Side-chain chemistry of a minibinder against a DUF2808 protein

The site on this DUF2808 domain-containing protein from Gloeobacterales poses a mixed chemical problem. Its loops present a phenylalanine and a leucine, while the adjoining strands carry mostly polar side chains. A binder has to cover the greasy patch and also compensate the polar groups for the water they lose.

Target sequence: MINRRTFAFALLGSLALALPSLAQNSFSQRINATILAGETFVGQFLPSRGARRISAIVRCEVKATAYLDISNDIFNEDSIVLGASSVELKPKQAQILIVPAGLIDIQGVRIRVVNEDKTFGTVYATISVSR

Starting 93-residue minibinder: SLKDEQLRVAYKILKVLFEMAKSNPEAKRLFHMIAKLYDAIAMKKGPYSKKLYRNLYKYEDKVEAFAKKEGSKESQEVLDLTKEFVELVEMSQ

Folding the sequences together gives this model.
């Protein structure tokens, strides 16, 4: 199973190799991130050009808010649309985020999760990019 | 299982460091270091990477320095738990 660090490393190498995978079908990133109260986890942008569906399943051990951010120029902060999709998470509640249909053919998508609770907790997420 | 024991001890460390991190910047940095090890172990299905072991020993070294500098009961507890954690993770080699 791909962890967050393994997927991020594989994504850098796999951008050269993932073009065939993206052209064929779909791929996913699995995230496991333990964050302090009030902290925000910000995932790396995943390539999503050509996608027909971009979604995530997310849960957190504690109260949190999860966002999918999108961009057509991931190196330009002014091009990042924060919270194209968002959900509030009750402790241990799984939720689905979907990028709206009009916004899915974009260069990149990332997950962002804010720990809204008073304790630390672990975020579990899987982001899927489908053709 | 051995992995469950590793995660259990790491979680104890997270709890102690969380409380210390409220007022201690180094404890906060150590929290993030052990959190990354905890997350990597929780996600791993096969043998741990050489990078994981390098990060484990880097973390252990920083905890040793932290406990020596702080001299508190809490910092000693973190060190004792870290030594236990390192021993358990080494059993996976």
């Amino acid at each position: 199973m791909i962890n967050r660090r393994t997927f991020a490393f594989a994504l850098l190498g796999s951008l050269a190799l993932a073009l065939p995978s993206l052209a064929q079908n779909s791929f996913s990133q699995r995230i496991n991130a333990t964050i302090l109260a009030g902290e925000t986890f910000v995932g790396q942008f995943l390539p999503s050009r050509g996608a027909r569906r971009i979604s995530a399943i997310v849960r957190c051990e504690v109260k949190a808010t999860a966002y999918l951010d999108i961009s057509n120029d991931i190196f330009n902060e002014d091009s990042i649309v924060l919270g194209a999709s968002s959900v509030e998470l009750k402790p241990k509640q799984a939720q689905i985020l979907i990028v709206p249909a009009g916004l899915i053919d974009i260069q990149g998508v990332r997950i962002r999760v804010v720990n809204e609770d008073k304790t630390f907790g672990t975020v579990y997420a899987t982001i899927s990019v489908s053709r | 299982s051995l992995k469950d024991e590793q995660l259990r001890v790491a979680y104890k460390i997270l709890k102690v460091l969380f409380e210390m991190a409220k007022s201690n910047p180094e404890a906060k940095r150590l929290f993030h270091m052990i959190a990354k090890l905890y997350d990597a172990i929780a996600m791993k299905k096969g043998p741990y990477s050489k990078k994981l072991y390098r990060n484990l020993y880097k973390y252990e070294d920083k905890v040793e320095a932290f406990a020596k500098k702080e001299g508190s009961k809490e910092s000693q507890e973190v060190l004792d738990l870290t030594k236990e954690f390192v021993e358990l993770v080494e059993m996976s080699q």

The binder's first helix begins against target Phe120, and its second runs from target Leu36 and Glu39 past Thr34 to Asn32 and Arg30. Every structure and binding outcome here is computed rather than measured.

1. L14V+A40W shortens binder Leu14, which rests on target Phe120, and enlarges Ala40, which has no stable target contact. Per the model, binding moves sharply downward from the start, which remains the running best. No reliable pose emerges. Valine may fall short of the ring, or tryptophan may crowd the binder's helices.

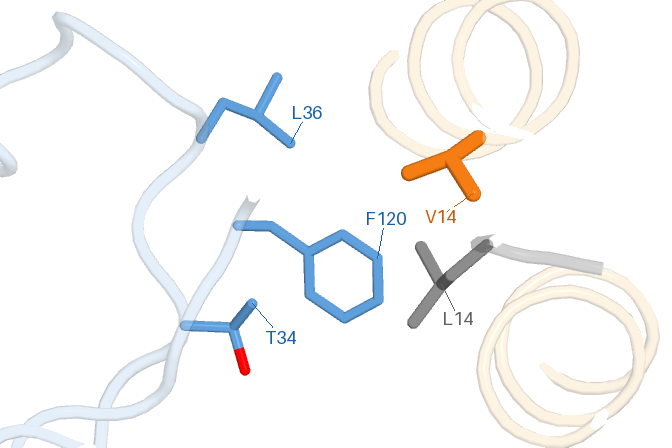
L14V near target Thr34, Leu36 and Phe120, with the old side chain gray, the new one orange and target residues blue. In every panel, a dashed line is a polar contact in that particular model; a bond that most other predictions lack is treated as absent in the text.

2. K15I+F18Y changes binder Lys15, which lies against target Phe120, and binder Phe18, which touches target Leu36, Thr119 and Phe120. Computed against the running best, the outcome is strongly negative for binding. The binder cannot be placed with confidence, perhaps because the added hydroxyl lacks a partner or branched isoleucine fits less well than flexible lysine.

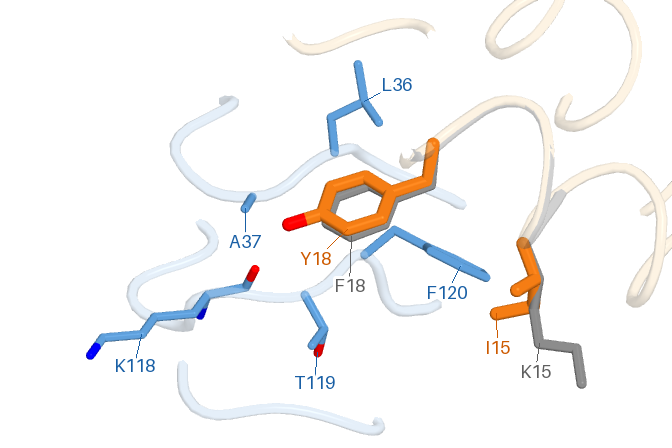
K15I+F18Y laid onto the earlier pose, beside target Leu36, Thr119 and Phe120.

3. Y11F+L37V removes the hydroxyl from binder Tyr11, a neighbor of target Phe120, and trims binder Leu37, which makes no lasting contact. With these mutations, predicted binding is better, and this becomes the running best. Phe11 keeps the ring contact, possibly at a lower desolvation cost. Elsewhere, binder Phe31 gains target Thr34, binder His32 leaves target Leu36, and binder Asp39 loses its hydrogen bond to target Asn32.

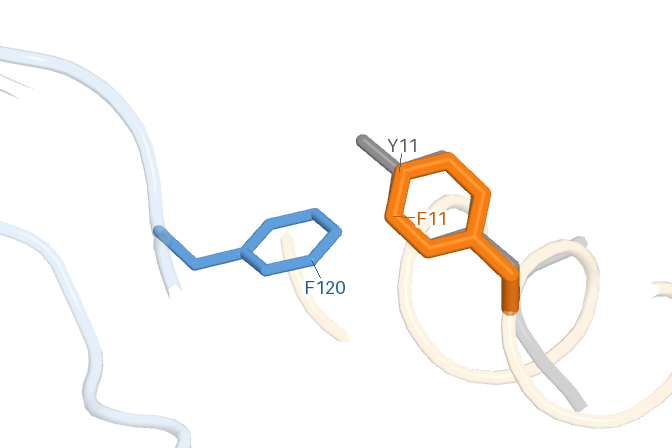
Y11F beside target Phe120.

4. V37L+A42Q+K45D restores Leu37 off the interface and replaces binder Ala42, which grazes target Arg30 and Asn32, and the binder's loop residue Lys45, which grazes that same arginine. It would seem that this leaves predicted affinity higher, and all three are carried forward. Gln42 hydrogen-bonds to target Tyr124, Asp45 has no steady partner, and binder Lys28 gains a salt bridge to target Glu39. Glutamine's reach plausibly helps, though its share cannot be separated.

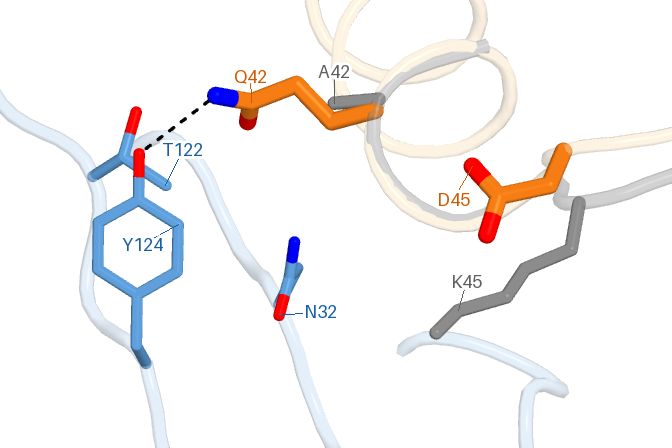
A42Q+K45D with target Asn32, Thr122 and Tyr124, the old binder laid onto the new pose.

5. F11Y+Y38L returns the hydroxyl beside target Phe120 and replaces binder Tyr38, which only brushes target Thr34 and Thr122. Modelled binding falls far below the running best, with no dependable pose. Since the starting design docks with Tyr11, Tyr38 may matter more than its light contacts suggest.

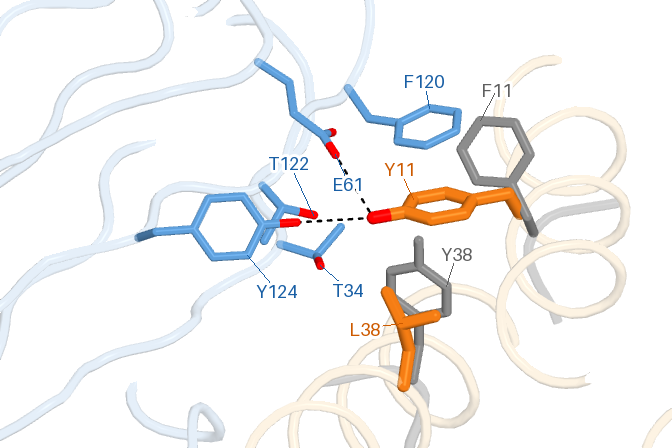
F11Y+Y38L among target Thr34, Phe120, Thr122 and Tyr124.

6. H32M+Q42N replaces binder His32, which in the running best touches target Leu36 and hydrogen-bonds to target Glu39, and shortens Gln42, the partner of target Tyr124. The computed outcome is heavily negative for binding, and the docking is uncertain. Both hydrogen bonds may be lost, as methionine's side chain has no donor and asparagine is one carbon shorter than glutamine.

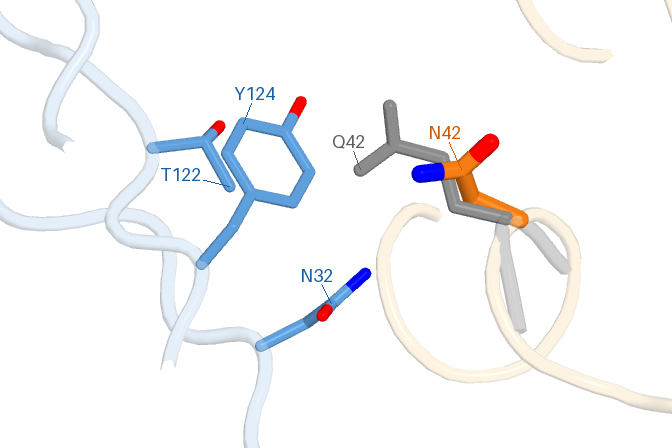
Q42N overlaid on the earlier pose, near target Asn32, Thr122 and Tyr124.

7. H32F+M43Q changes the same histidine at target Leu36 and Glu39, along with binder Met43, which lies across target Arg30 and Asn32. If these are made, binding is expected to be much poorer. No convincing complex forms. Phenylalanine supplies a ring but no donor for the glutamate, although losing methionine could matter just as much.

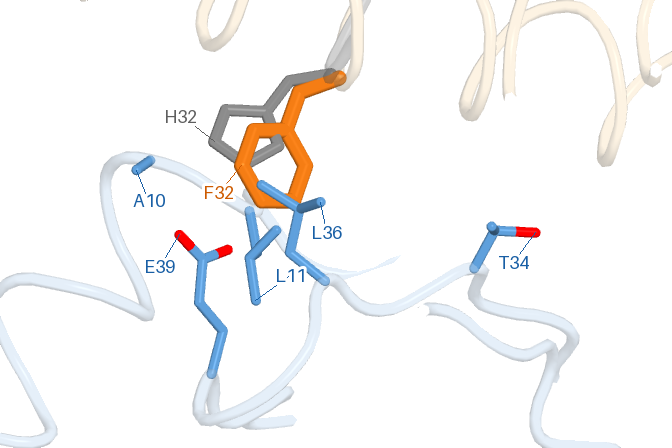
H32F placed on the earlier pose, with target Thr34, Leu36 and Glu39.

8. F31M+H32R+Q42N alters binder Phe31, which spans target Thr34, Leu36 and Phe120, plus the hydrogen-bond partners of target Glu39 and Tyr124. This appears to leave computed affinity far lower, and the pose unresolved. Arginine could pair with glutamate in principle, so either its shape is unsuitable or the other mutations outweigh any benefit.

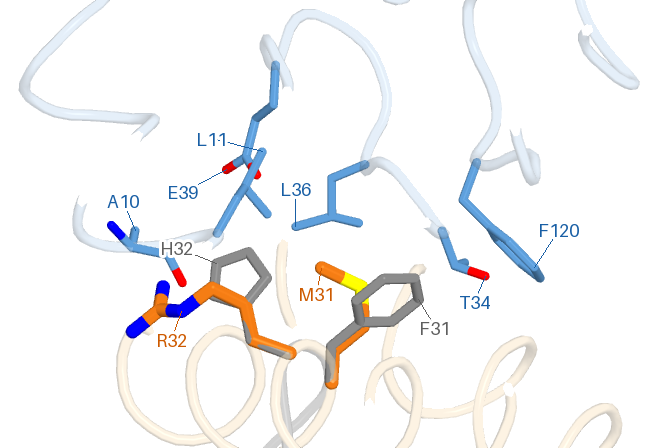
F31M+H32R set on the earlier pose, by target Thr34, Leu36, Glu39 and Phe120.

9. F18Y+F31M changes the two binder phenylalanines that share target Leu36 and Phe120. Per the model, binding drops steeply relative to the running best, and no trustworthy pose remains. Disturbed packing around the greasy patch is a reasonable guess, but neither mutation has been seen alone.

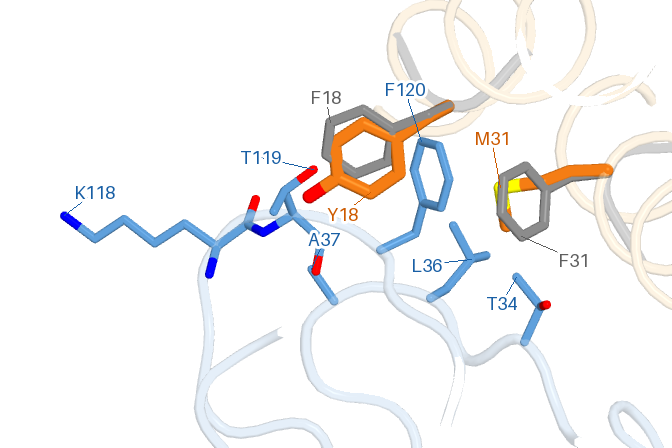
F18Y+F31M superposed on the earlier pose, around target Thr34, Leu36 and Phe120.

10. F18H+M43Q puts polar groups in place of binder Phe18, on target Leu36, Thr119 and Phe120, and binder Met43, on target Arg30 and Asn32. Against the running best, the computed result is strongly negative for binding. His18 keeps the two hydrophobic contacts but loses target Thr119. Gln43 touches and hydrogen-bonds to target Asn32 but loses Arg30, while binder Asp39 gains a backbone hydrogen bond with that asparagine. The new bonds apparently do not repay the lost packing.

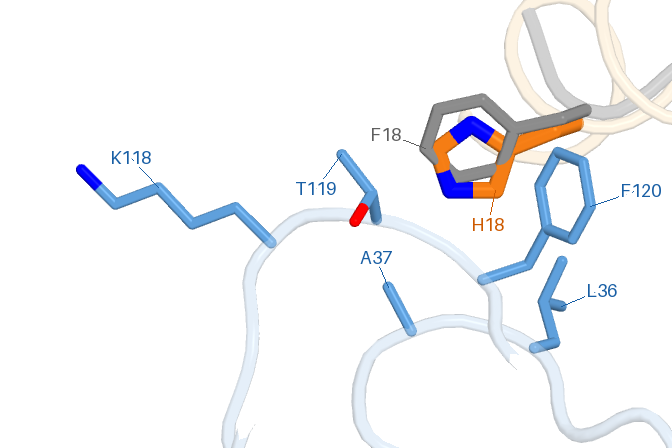
F18H next to target Leu36, Thr119 and Phe120.

11. F18E+K36L swaps that same ring on target Leu36, Thr119 and Phe120 for an acid, and replaces binder Lys36, which has no persistent target contact. With this pair, binding is predicted to be better, making it the running best. Glu18 retains all three contacts and adds a hydrogen bond to the backbone of target Phe120. Its methylenes probably provide packing while its carboxylate accepts from the backbone amide. The new leucine may also help by stabilizing the second helix.

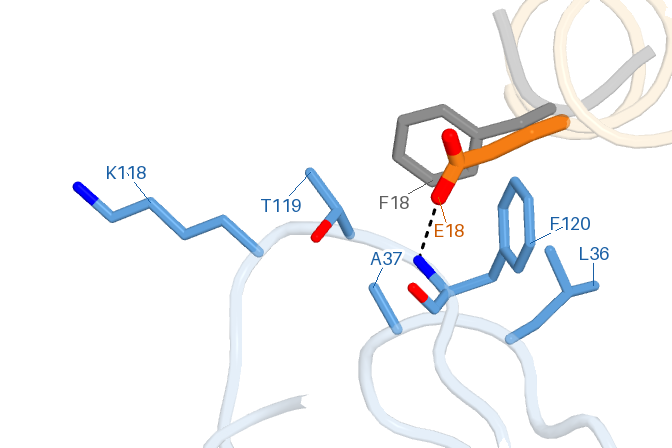
F18E next to target Leu36, Thr119 and Phe120.

12. F11V+L14Y shrinks one binder residue resting on target Phe120 and enlarges another. It would seem that this leaves modelled affinity much lower, with no settled pose. A ring at position 14 probably cannot stand in for one at 11, and may crowd the target while valine leaves a gap.

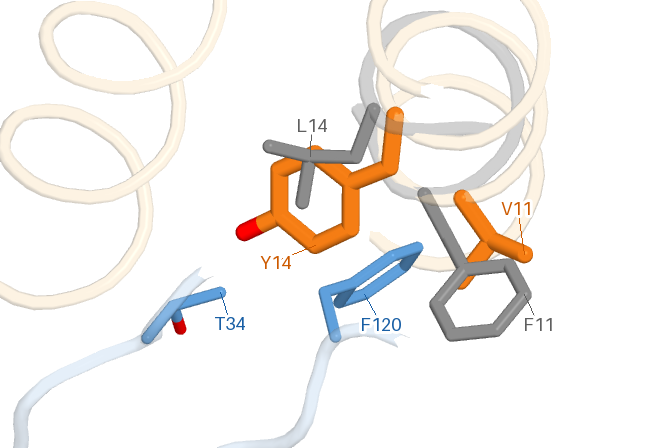
F11V+L14Y laid onto the earlier pose, with target Thr34 and Phe120.

13. K28Y+F31L replaces binder Lys28, which touches target Leu36 and pairs with target Glu39, and binder Phe31, on target Thr34, Leu36 and Phe120. In the model, binding moves far downward from the running best. The placement is unreliable, but tyrosine cannot supply the salt bridge, and leucine likely covers less of the patch.

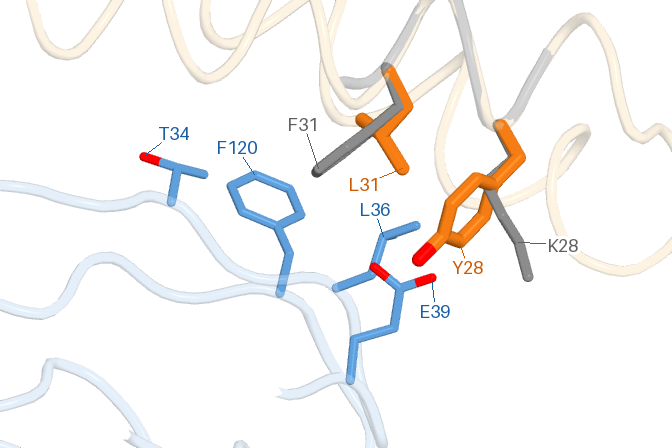
K28Y+F31L overlaid on the earlier pose, near target Thr34, Leu36, Glu39 and Phe120.

14. F31W+Q42Y enlarges the binder's ring on target Thr34, Leu36 and Phe120, and also Gln42, which leans on and hydrogen-bonds to target Tyr124. The computed outcome is markedly negative for binding, without a credible pose. Either aromatic may be too bulky to let the second helix seat.

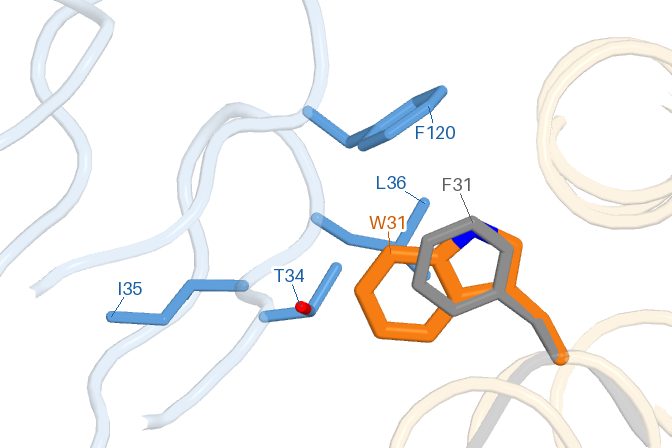
F31W placed on the earlier pose, among target Thr34, Ile35, Leu36 and Phe120.

15. E18F+M43Q restores phenylalanine where binder Glu18 meets target Leu36, Thr119 and Phe120, and again changes the methionine on target Arg30 and Asn32. If both are made, predicted binding is far poorer, and no pose is well defined. Phenylalanine cannot make glutamate's backbone hydrogen bond, but earlier designs dock with Phe18, so suspicion also falls on M43Q.

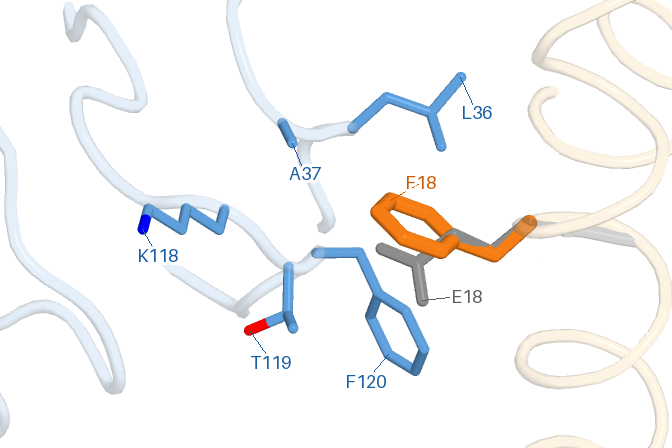
E18F set on the earlier pose, beside target Leu36, Thr119 and Phe120.

16. F11L+L14H+D39H changes two binder contacts with target Phe120, plus binder Asp39, which lies along target Asn32, Ala33 and Thr34 and hydrogen-bonds to the threonine's side chain and backbone. This seems to leave computed affinity far lower, with no secure placement. Histidine is unlikely to reproduce both of aspartate's bonds, and the hydrophobic cluster may suffer too.

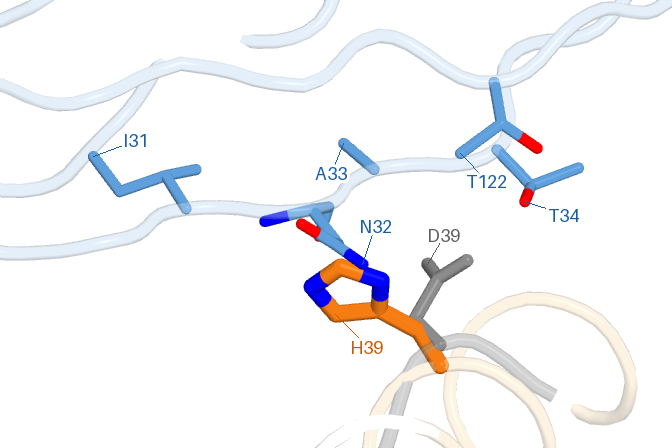
D39H superposed on the earlier pose, along target Asn32, Ala33 and Thr34.

The overall best is design 11, which carries Y11F+F18E+K36L+A42Q+K45D. Its interface is modelled with confidence, and its predicted binding is far better than that of the start.

Final sequence: SLKDEQLRVAFKILKVLEEMAKSNPEAKRLFHMIALLYDAIQMKDGPYSKKLYRNLYKYEDKVEAFAKKEGSKESQEVLDLTKEFVELVEMSQ

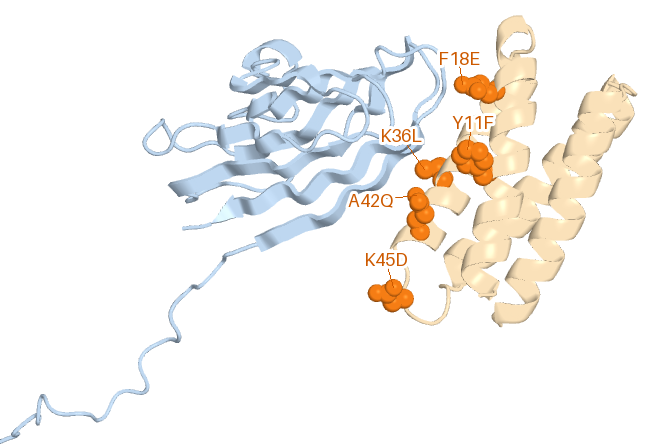
The final complex, with the target pale blue, the binder pale orange and side chains that differ from the start as orange spheres.

The predictions favor a closely fitted cradle for target Phe120, built from binder Phe11, Leu14, Lys15 and Phe31, with the last also covering target Thr34 and Leu36. At its edge they favor binder Glu18, which both packs and hydrogen-bonds to the loop backbone. Along the strands, they favor a cation and a donor, binder Lys28 and His32, for target Glu39; a small residue and an acceptor, binder Ala35 and Asp39, for target Thr34; a long amide, binder Gln42, for target Tyr124; and a flexible nonpolar chain, binder Met43, over target Arg30 and Asn32.

Because the mutations come in groups, the cautions apply to combinations. Predicted binding suffers in designs that resize binder Leu14 or Phe31, put tyrosine or histidine at 18, make Gln42 shorter or aromatic, or give up Lys28, His32, Tyr38, Asp39 or Met43. Polar groups seem most useful where they add a hydrogen bond while the existing packing is kept.